# Editing a minibinder against the hydrogenase maturation factor HypA

The target was the hydrogenase maturation factor HypA, from a marine sediment metagenome.

Target sequence: MHELPVTQEMFSLIMKYAEENNAKKINSVSLKIGSLSTIIPENVKFYFEILSKNTIAERAELIFEKEKSKAYCINCKEDFEIEDLDLVCKKCGKENVFIRPDIGFIIKSITID

Starting binder: RRRGRRTIFIFYYLHSELARRLAEKGGPEARAVDVGVSDDPDVDEDEVFEDARRRFEALADRILAQ

Modelled complex:
């Protein structure tokens, strides 16, 4: 997985939201990464430092938080947490499940001045 | 004065298989949940996130059922 396009989109979005709210500076970016994601936080930080240079986002802190992925049991009509690709419902034991798309990489919030 | 720091809750799925499928059917706006802005430093960000996720998943179920 190449992190540059994802980091570019993240940067564009946080700049858009910050500008819409008349921010003078972006202090931090809180991000969620799913446990099944192939995104590497250090690569995101590397690209972000380059993209944010000479902008209000320069030197903003990137805060990464890992999240467990979920699956949905069609039979029980409920979600359950998964740690790997074992696709059996923990409540009913059936294989009528699908993985909720791994949360992948999510912008949770930013802090601004 | 340096007060006035605010938190903008975005909840945008940058990289997700579900978000990809939703964008194919519902367009790029289907990848986001509008939550808002808060200047309350004690806001429970985890609860805000989980509520946004539930709303996102409910929307996804409706779109994919079409």
């Amino acid at each position: 997985m190449h992190e540059l396009p994802v980091t570019q989109e993240m940067f564009s979005l946080i700049m858009k939201y910050a500008e819409e709210n008349n921010a003078k500076k972006i202090n931090s970016v809180s991000l969620k990464i799913g446990s099944l994601s192939t995104i590497i936080p250090e690569n995101v930080k590397f690209y972000f430092e380059i993209l944010s240079k000479n902008t209000i986002a320069e030197r903003a802190e990137l805060i990464f938080e890992k999240e467990k992925s979920k699956a949905y049991c069609i039979n029980c009509k409920e979600d359950f947490e998964i740690e790997d690709l074992d696709l059996v419902c923990k409540k009913c034991g059936k294989e009528n499940v699908f993985i909720r798309p791994d949360i992948g990489f999510i912008i949770k919030s930013i802090t601004i001045d | 004065r340096r007060r006035g720091r605010r938190t903008i809750f975005i909840f945008y799925y940058l990289h997700s298989e579900l978000a990809r499928r939703l964008a194919e059917k519902g367009g790029p706006e289907a990848r986001a949940v509008d939550v808002g802005v808060s200047d309350d430093p004690d806001v429970d960000e985890d609860e805000v996130f989980e509520d946004a996720r539930r709303r996102f998943e409910a929307l996804a179920d409706r779109i994919l059922a079409q």

All structures here were computed, and every binding outcome is a prediction drawn from them rather than a measurement.

## Design 1

The first design put isoleucine in place of Arg5, valine in place of Ile10 and phenylalanine in place of Tyr12. On the target, Arg5 had reached Asn27, Thr111 and Asp113; Ile10 had rested against Tyr17, Ile107 and Ile110; and Tyr12 had touched Leu13 and hydrogen-bonded to Glu9.

Carrying these edits, the binder formed a predicted interaction that roughly matched that of the starting design, which remained the running best. The salt bridge to Asp113, the hydrogen bonds to Asn27 and Glu9, and the Ile110 contact disappeared. Backbone bonds at binder positions 10 and 12 survived, suggesting that pairing between binder and target strands mattered more.

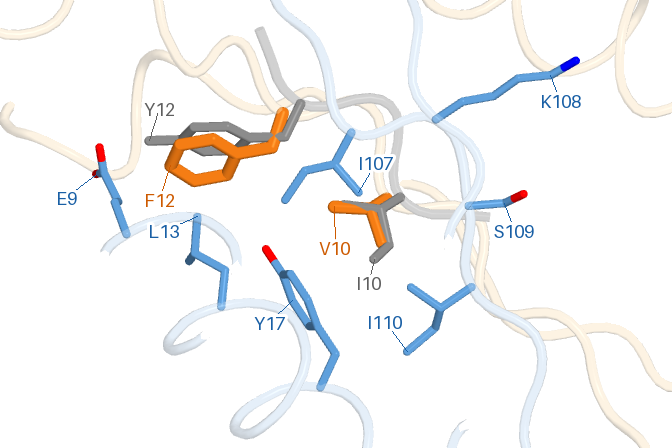
Valine in place of Ile10 and phenylalanine in place of Tyr12, with old side chains gray, new ones orange, and target residues including Glu9, Tyr17 and Ile107 blue. These views use one predicted model apiece and draw its polar contacts as dashes; the discussion ignores those that don't recur across predictions.

## Design 2

Next came tyrosine in place of Phe11 and asparagine in place of Tyr13. Phe11 had made a backbone hydrogen bond to the target's Ile107, while Tyr13 had leaned on its Ile106.

Here the edits raised predicted binding, and both were carried forward. Both new residues touched Ile106, and Asn13 hydrogen-bonded to the backbone of the target's Ile103. A small amide may suit that exposed backbone better than a ring, though neither edit was tested alone.

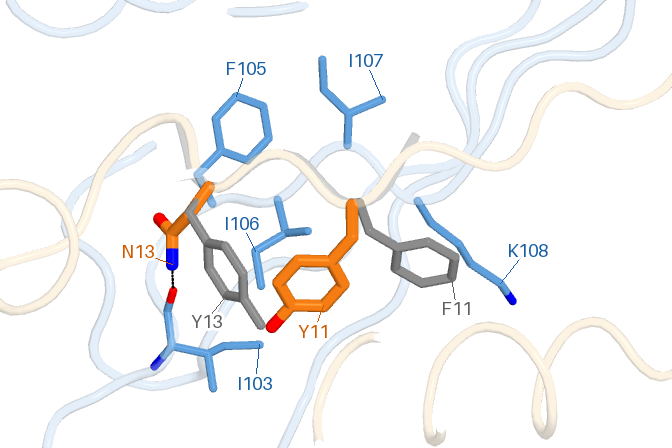
Tyrosine in place of Phe11 and asparagine in place of Tyr13, near the target's Ile103 and Ile106.

## Design 3

This design had aspartate in place of His15, which had touched the target's Val6 and Ile39 and paired with the backbone of Phe105.

Were the binder to take on this edit, the predicted result would be an improvement in binding, so it joined the running best. Asp15 kept the Val6 and Phe105 contacts but let go of Ile39, while the binder's Arg53 regained a salt bridge to the target's Glu67, lost in design 2. A shorter polar side chain may fit the end of the binder's strand more comfortably.

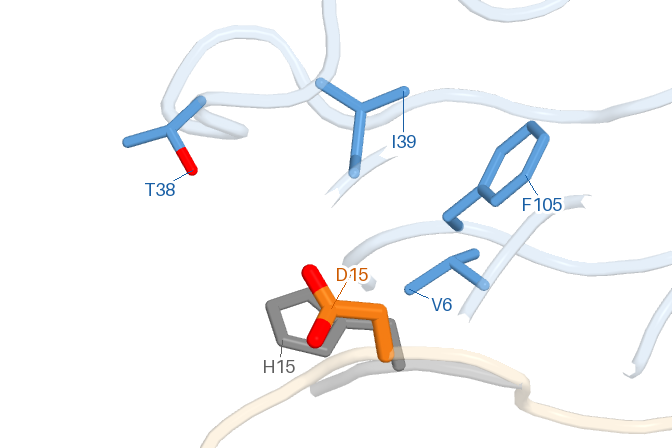
Aspartate in place of His15, beside the target's Val6, Ile39 and Phe105.

## Design 4

The edits were phenylalanine in place of Tyr11, proline in place of Leu14 and phenylalanine in place of Asp15. Leu14 had nestled among the target's Val6, Glu9, Met10, Phe105 and Ile107. It and Asp15 had bonded to the Phe105 backbone, and Tyr11 had touched Ile106 and Ile107.

With these edits, the modelled complex seemed far more loosely bound, and they were dropped. The binder could no longer be placed reliably on the target. Proline was the likeliest cause, since it lacks the backbone NH used in strand pairing, but the other edits may have contributed.

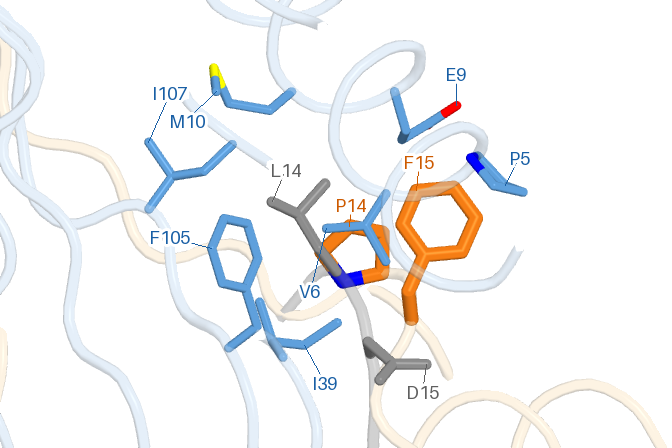
Proline in place of Leu14 and phenylalanine in place of Asp15, with the target's Val6, Met10, Phe105 and Ile107.

## Design 5

The sole edit was glutamate in place of Asp34, a binder loop residue with no lasting target contact.

Carrying it, the binder formed a predicted interaction about as strong as that of the running best, which stayed unchanged. Glu34 also stayed clear of the target, so lengthening the side chain while keeping its charge apparently mattered little.

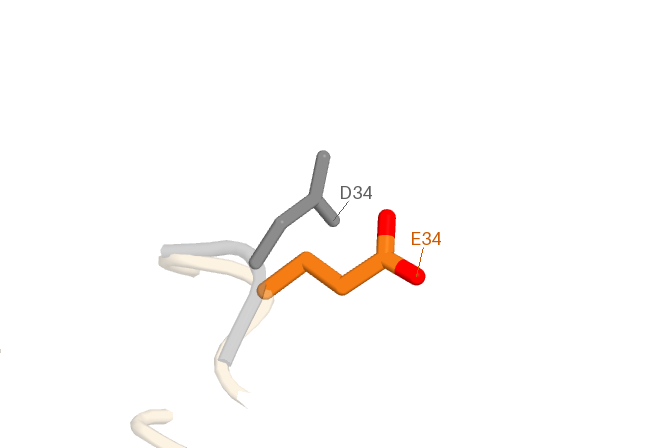
Glutamate in place of Asp34, with no target residue close enough to draw.

## Design 6

Glutamate in place of Asp34 returned, now with proline in place of Glu45. In the binder's second helix, Glu45 had only grazed the target's Lys108 and Ser109.

Here the pair lowered predicted binding and was set aside. Pro45 still brushed Lys108. Because Glu34 alone had been neutral, proline probably made the difference in this setting, perhaps by removing a negative charge near the lysine or constraining the helix.

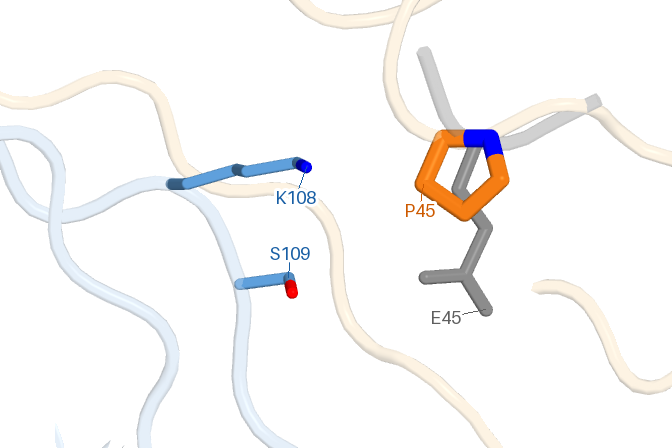
Proline in place of Glu45, next to the target's Lys108 and Ser109.

## Design 7

This design combined alanine in place of Leu22 with glutamate in place of Asp34 and proline in place of Glu45. Leu22, in the binder's first helix, had no steady contact with the target.

Were the binder to take on this trio, the expected result would be better binding, and all three were carried forward. Ala22 stayed off the target, but the binder's Tyr12 settled against the target's Glu9, and its Phe49 against Ile103. Several contacts faded, including Asn13's hydrogen bond and the salt bridge from the binder's Arg31 to Glu9.

Only Ala22 separated this from design 6, so it tipped the balance in this combination. It may have let the binder's own core settle differently; the contacts offered no clear explanation.

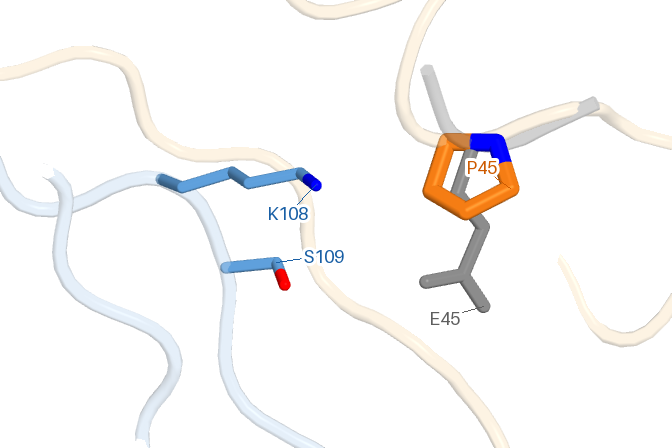
Proline in place of Glu45, shown with the target's Lys108 and Ser109.

## Design 8

The edit was phenylalanine in place of Leu14, which had occupied the largely hydrophobic pocket formed by the target's Val6, Glu9, Met10, Phe105 and Ile107.

With the ring there, the predicted complex seemed more loosely bound, and leucine stayed. Phe14 touched the same residues, but the binder's Tyr11 and Asp15 lost their backbone bonds to the target. The bulkier side chain probably wedged the strands apart.

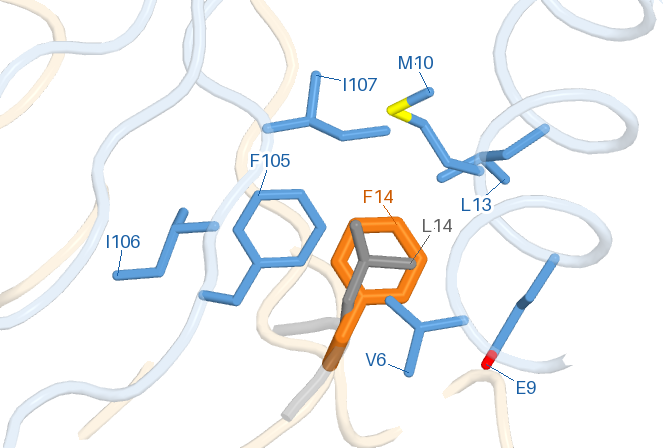
Phenylalanine in place of Leu14, among the target's Val6, Glu9, Met10, Phe105 and Ile107.

## Design 9

This design placed arginine in place of Leu59, a residue of the binder's second helix that lay away from the target.

Carrying arginine, the binder formed a predicted interaction stronger than that of the running best, and the edit was kept. Arg59 made no steady contact either. The binder's Asn13 recovered its hydrogen bond to the target's Ile103 as Phe49 withdrew from that residue. The benefit was presumably indirect, and the contacts left its cause unclear.

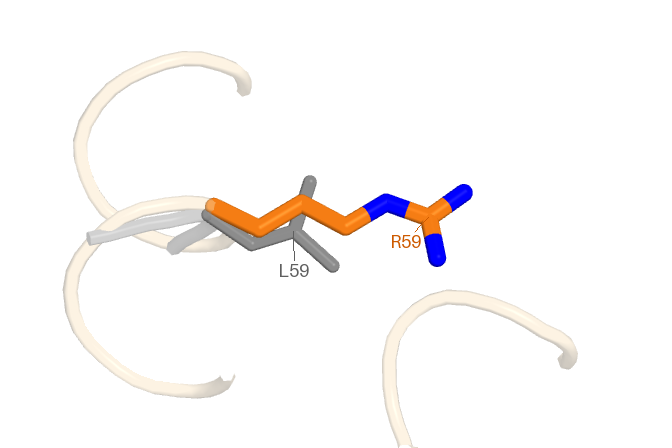
Arginine in place of Leu59, with no target residue within drawing range.

## Design 10

The edits were valine in place of Ala32, in a binder loop, and arginine in place of Asp61, in the second helix. Neither old residue had engaged the target.

Here the pair kept predicted binding steady and was not adopted. Val32 skimmed the target's Tyr17, and the binder's Glu34 hydrogen-bonded to it. Meanwhile, the binder's Ile10 lost the target's Ile110, and Asp15 lost a hydrogen bond it had by then formed with the target's His2. Gains and losses may have cancelled.

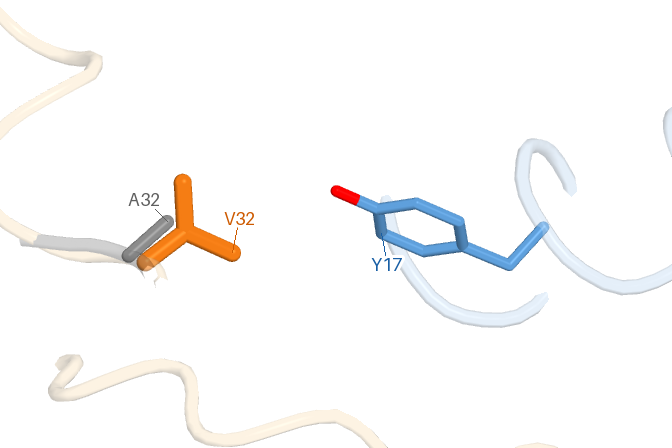
Valine in place of Ala32, near the target's Tyr17.

## Design 11

This one had leucine in place of Val35 and glutamate in place of Asp51, neither of which had held a target contact.

Were the binder to take on both, the predicted result would be essentially no change in binding, so the running best stood. The new side chains were chemically similar and also remained off the interface, which probably explained the indifference.

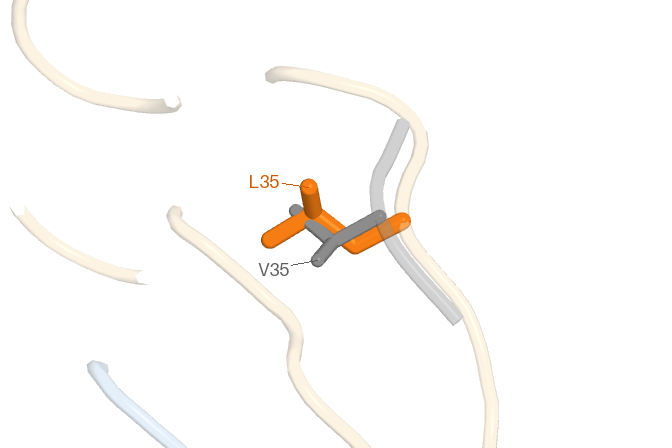
Leucine in place of Val35, with no target residue near enough to show.

## Design 12

The binder's strand received lysine in place of Ile10 and glutamate in place of Asp15. Ile10 had covered the target's Tyr17, Ile107 and Ile110, while Asp15 had hydrogen-bonded to His2 and the Phe105 backbone.

With these edits, the modelled complex seemed much more loosely bound, and both were discarded. Lys10 still met Tyr17 but neither isoleucine. Glu15 traded its old partners for the target's Ser37 and Gly104. Either a charge on the hydrophobic patch or a frayed end to the strand pairing could account for the loss.

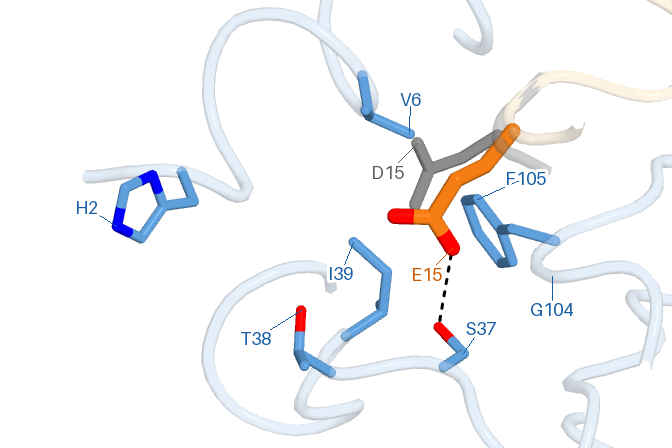
Glutamate in place of Asp15, with the target's His2, Ser37, Gly104 and Phe105.

## Design 13

The edit was tyrosine in place of Arg6, which had hydrogen-bonded to the backbone of the target's Asn21 and met Ile112 through both packing and backbone pairing.

Carrying tyrosine, the binder formed a predicted interaction on a par with that of the running best, and Arg6 stayed. Tyr6 preserved the Ile112 contacts, while the Asn21 bond and Asp15's bond to His2 vanished. Holding Ile112 seemed to matter more than the charge here.

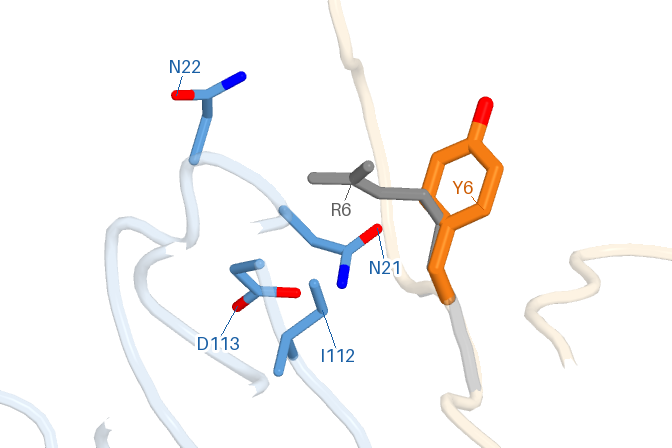
Tyrosine in place of Arg6, beside the target's Asn21 and Ile112.

## Design 14

Valine in place of Ala32, a loop residue without a regular target partner, was now tried alone.

Here the edit left predicted binding about level and was not kept. The contacts shifted as in design 10, toward the target's Tyr17 and away from Ile110 and His2. Valine was therefore enough to produce that exchange, and Arg61 had apparently added little.

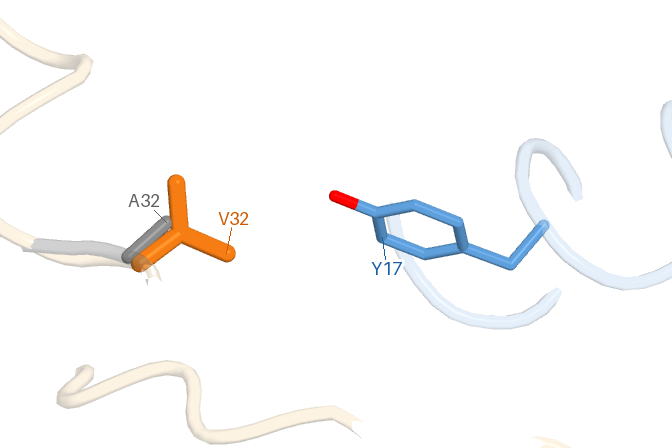
Valine in place of Ala32, alongside the target's Tyr17.

## Design 15

Valine in place of Ala32 was joined by leucine in place of Val35 and alanine in place of Glu47. None of the old residues had consistently touched the target.

Were the binder to take on this set, binding would be expected to stay much the same, and the running best held. Val32 and Glu34 again reached the target's Tyr17, this time without the accompanying losses. That suggested extra loop contact with Tyr17 was worth little in itself.

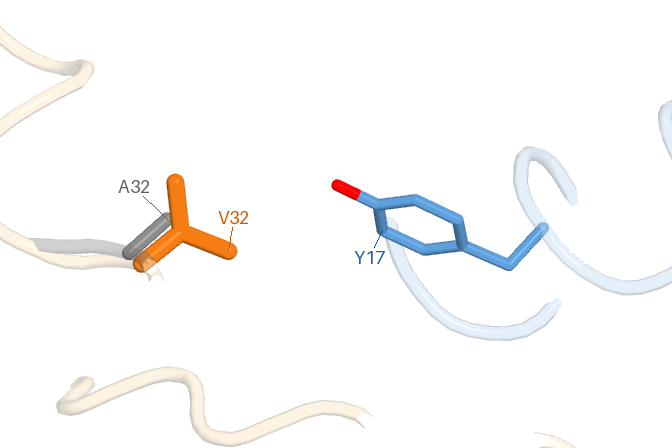
Valine in place of Ala32, drawn with the target's Tyr17.

## Design 16

This design had valine in place of Ala32, glutamate in place of Asp51 and glycine in place of Ala52. All three old residues had been off the interface, the latter two in the binder's second helix.

With these edits, the predicted complex seemed far more loosely bound, and none was retained. Val32 pressed against the target's Tyr17, the binder's Ile10 lost both Ile107 and Ile110, and its Glu34 approached the target's like-charged Glu20. Val32 and Glu51 had each been tolerated before, so suspicion fell on glycine, which tends to destabilize helices, although it was never tested alone.

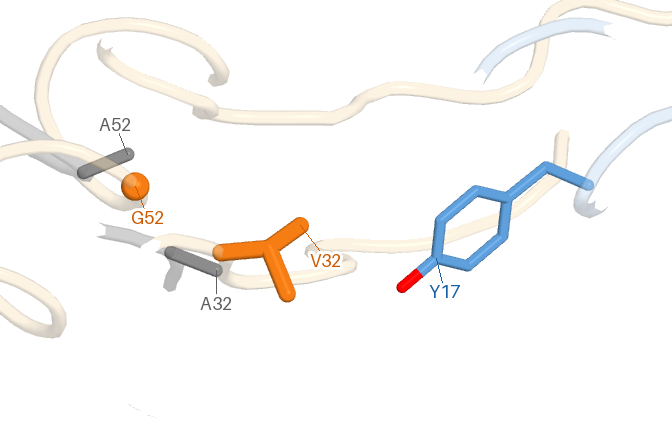
Valine in place of Ala32 and glycine in place of Ala52, with the target's Tyr17.

## Design 17

The edits were glutamine in place of Tyr12, tyrosine in place of Leu14 and methionine in place of Asp15. Tyr12 had contacted the target's Glu9, Leu13 and Ile107, Leu14 had filled its pocket, and Asp15 had bonded to His2 and Phe105.

Carrying these edits, the binder formed a predicted interaction far weaker than that of the running best, and they were dropped. Gln12 lost Glu9, Tyr14 touched only Glu9, and Met15 lay against Val6. Backbone pairing with Phe105 was gone. As in design 8, a ring at position 14 seemed a poor fit, though the blame could not be divided.

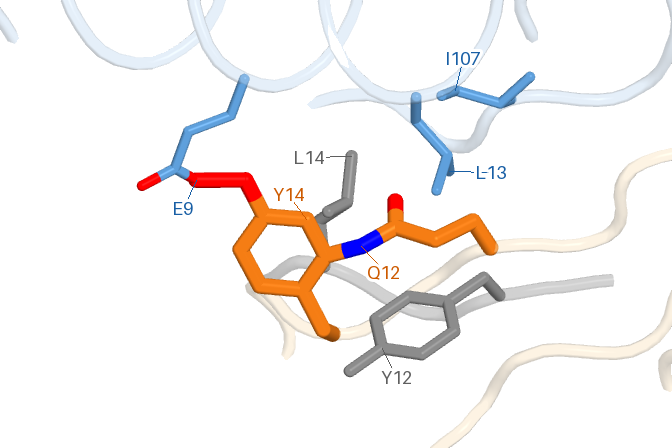
Tyrosine in place of Leu14 and glutamine in place of Tyr12, with the old binder laid onto the new pose beside the target's Glu9, Leu13 and Ile107.

## What HypA wants from a binder

The overall best was design 9, with a confidently modelled interface and much stronger predicted binding than the start. It carried Tyr11, Asn13, Asp15, Ala22, Glu34, Pro45 and Arg59.

Final binder: RRRGRRTIFIYYNLDSELARRAAEKGGPEARAVEVGVSDDPDVDPDEVFEDARRRFEARADRILAQ

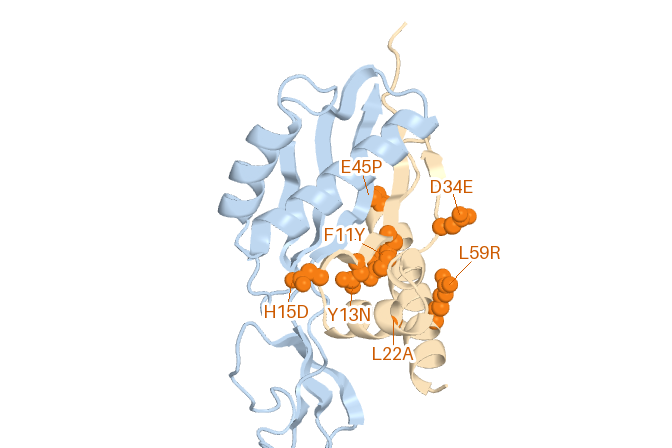
The whole final complex, with the target pale blue, the binder pale orange and the side chains that differ from the start as orange spheres.

The predictions favored a binder strand, positions 6 to 15, paired backbone to backbone with the target from Ile112 to Phe105. Along it, they favored leucine at 14 for the pocket around Val6 and Met10, and a branched hydrophobic residue at 10 to cover Tyr17 and Ile107. Ile8 and an aromatic ring at 12 extended that hydrophobic face, though Ile8 was never varied. Short, polar aspartate was preferred at 15, as was the pairing of Tyr11 with Asn13 near the target's Ile106. Positions 5 and 6 were more forgiving.

The binder's second helix added untested support, with Phe49 against the target's Ile106 and Asp46 bridging to Lys108. Away from the interface, the predictions favored Arg59, and Ala22 in the company of Glu34 and Pro45.

They argued most directly against an aromatic ring at 14. On the evidence of combined edits, they also disfavored proline in the strand, lysine at 10, longer side chains at 15 and glycine within the second helix.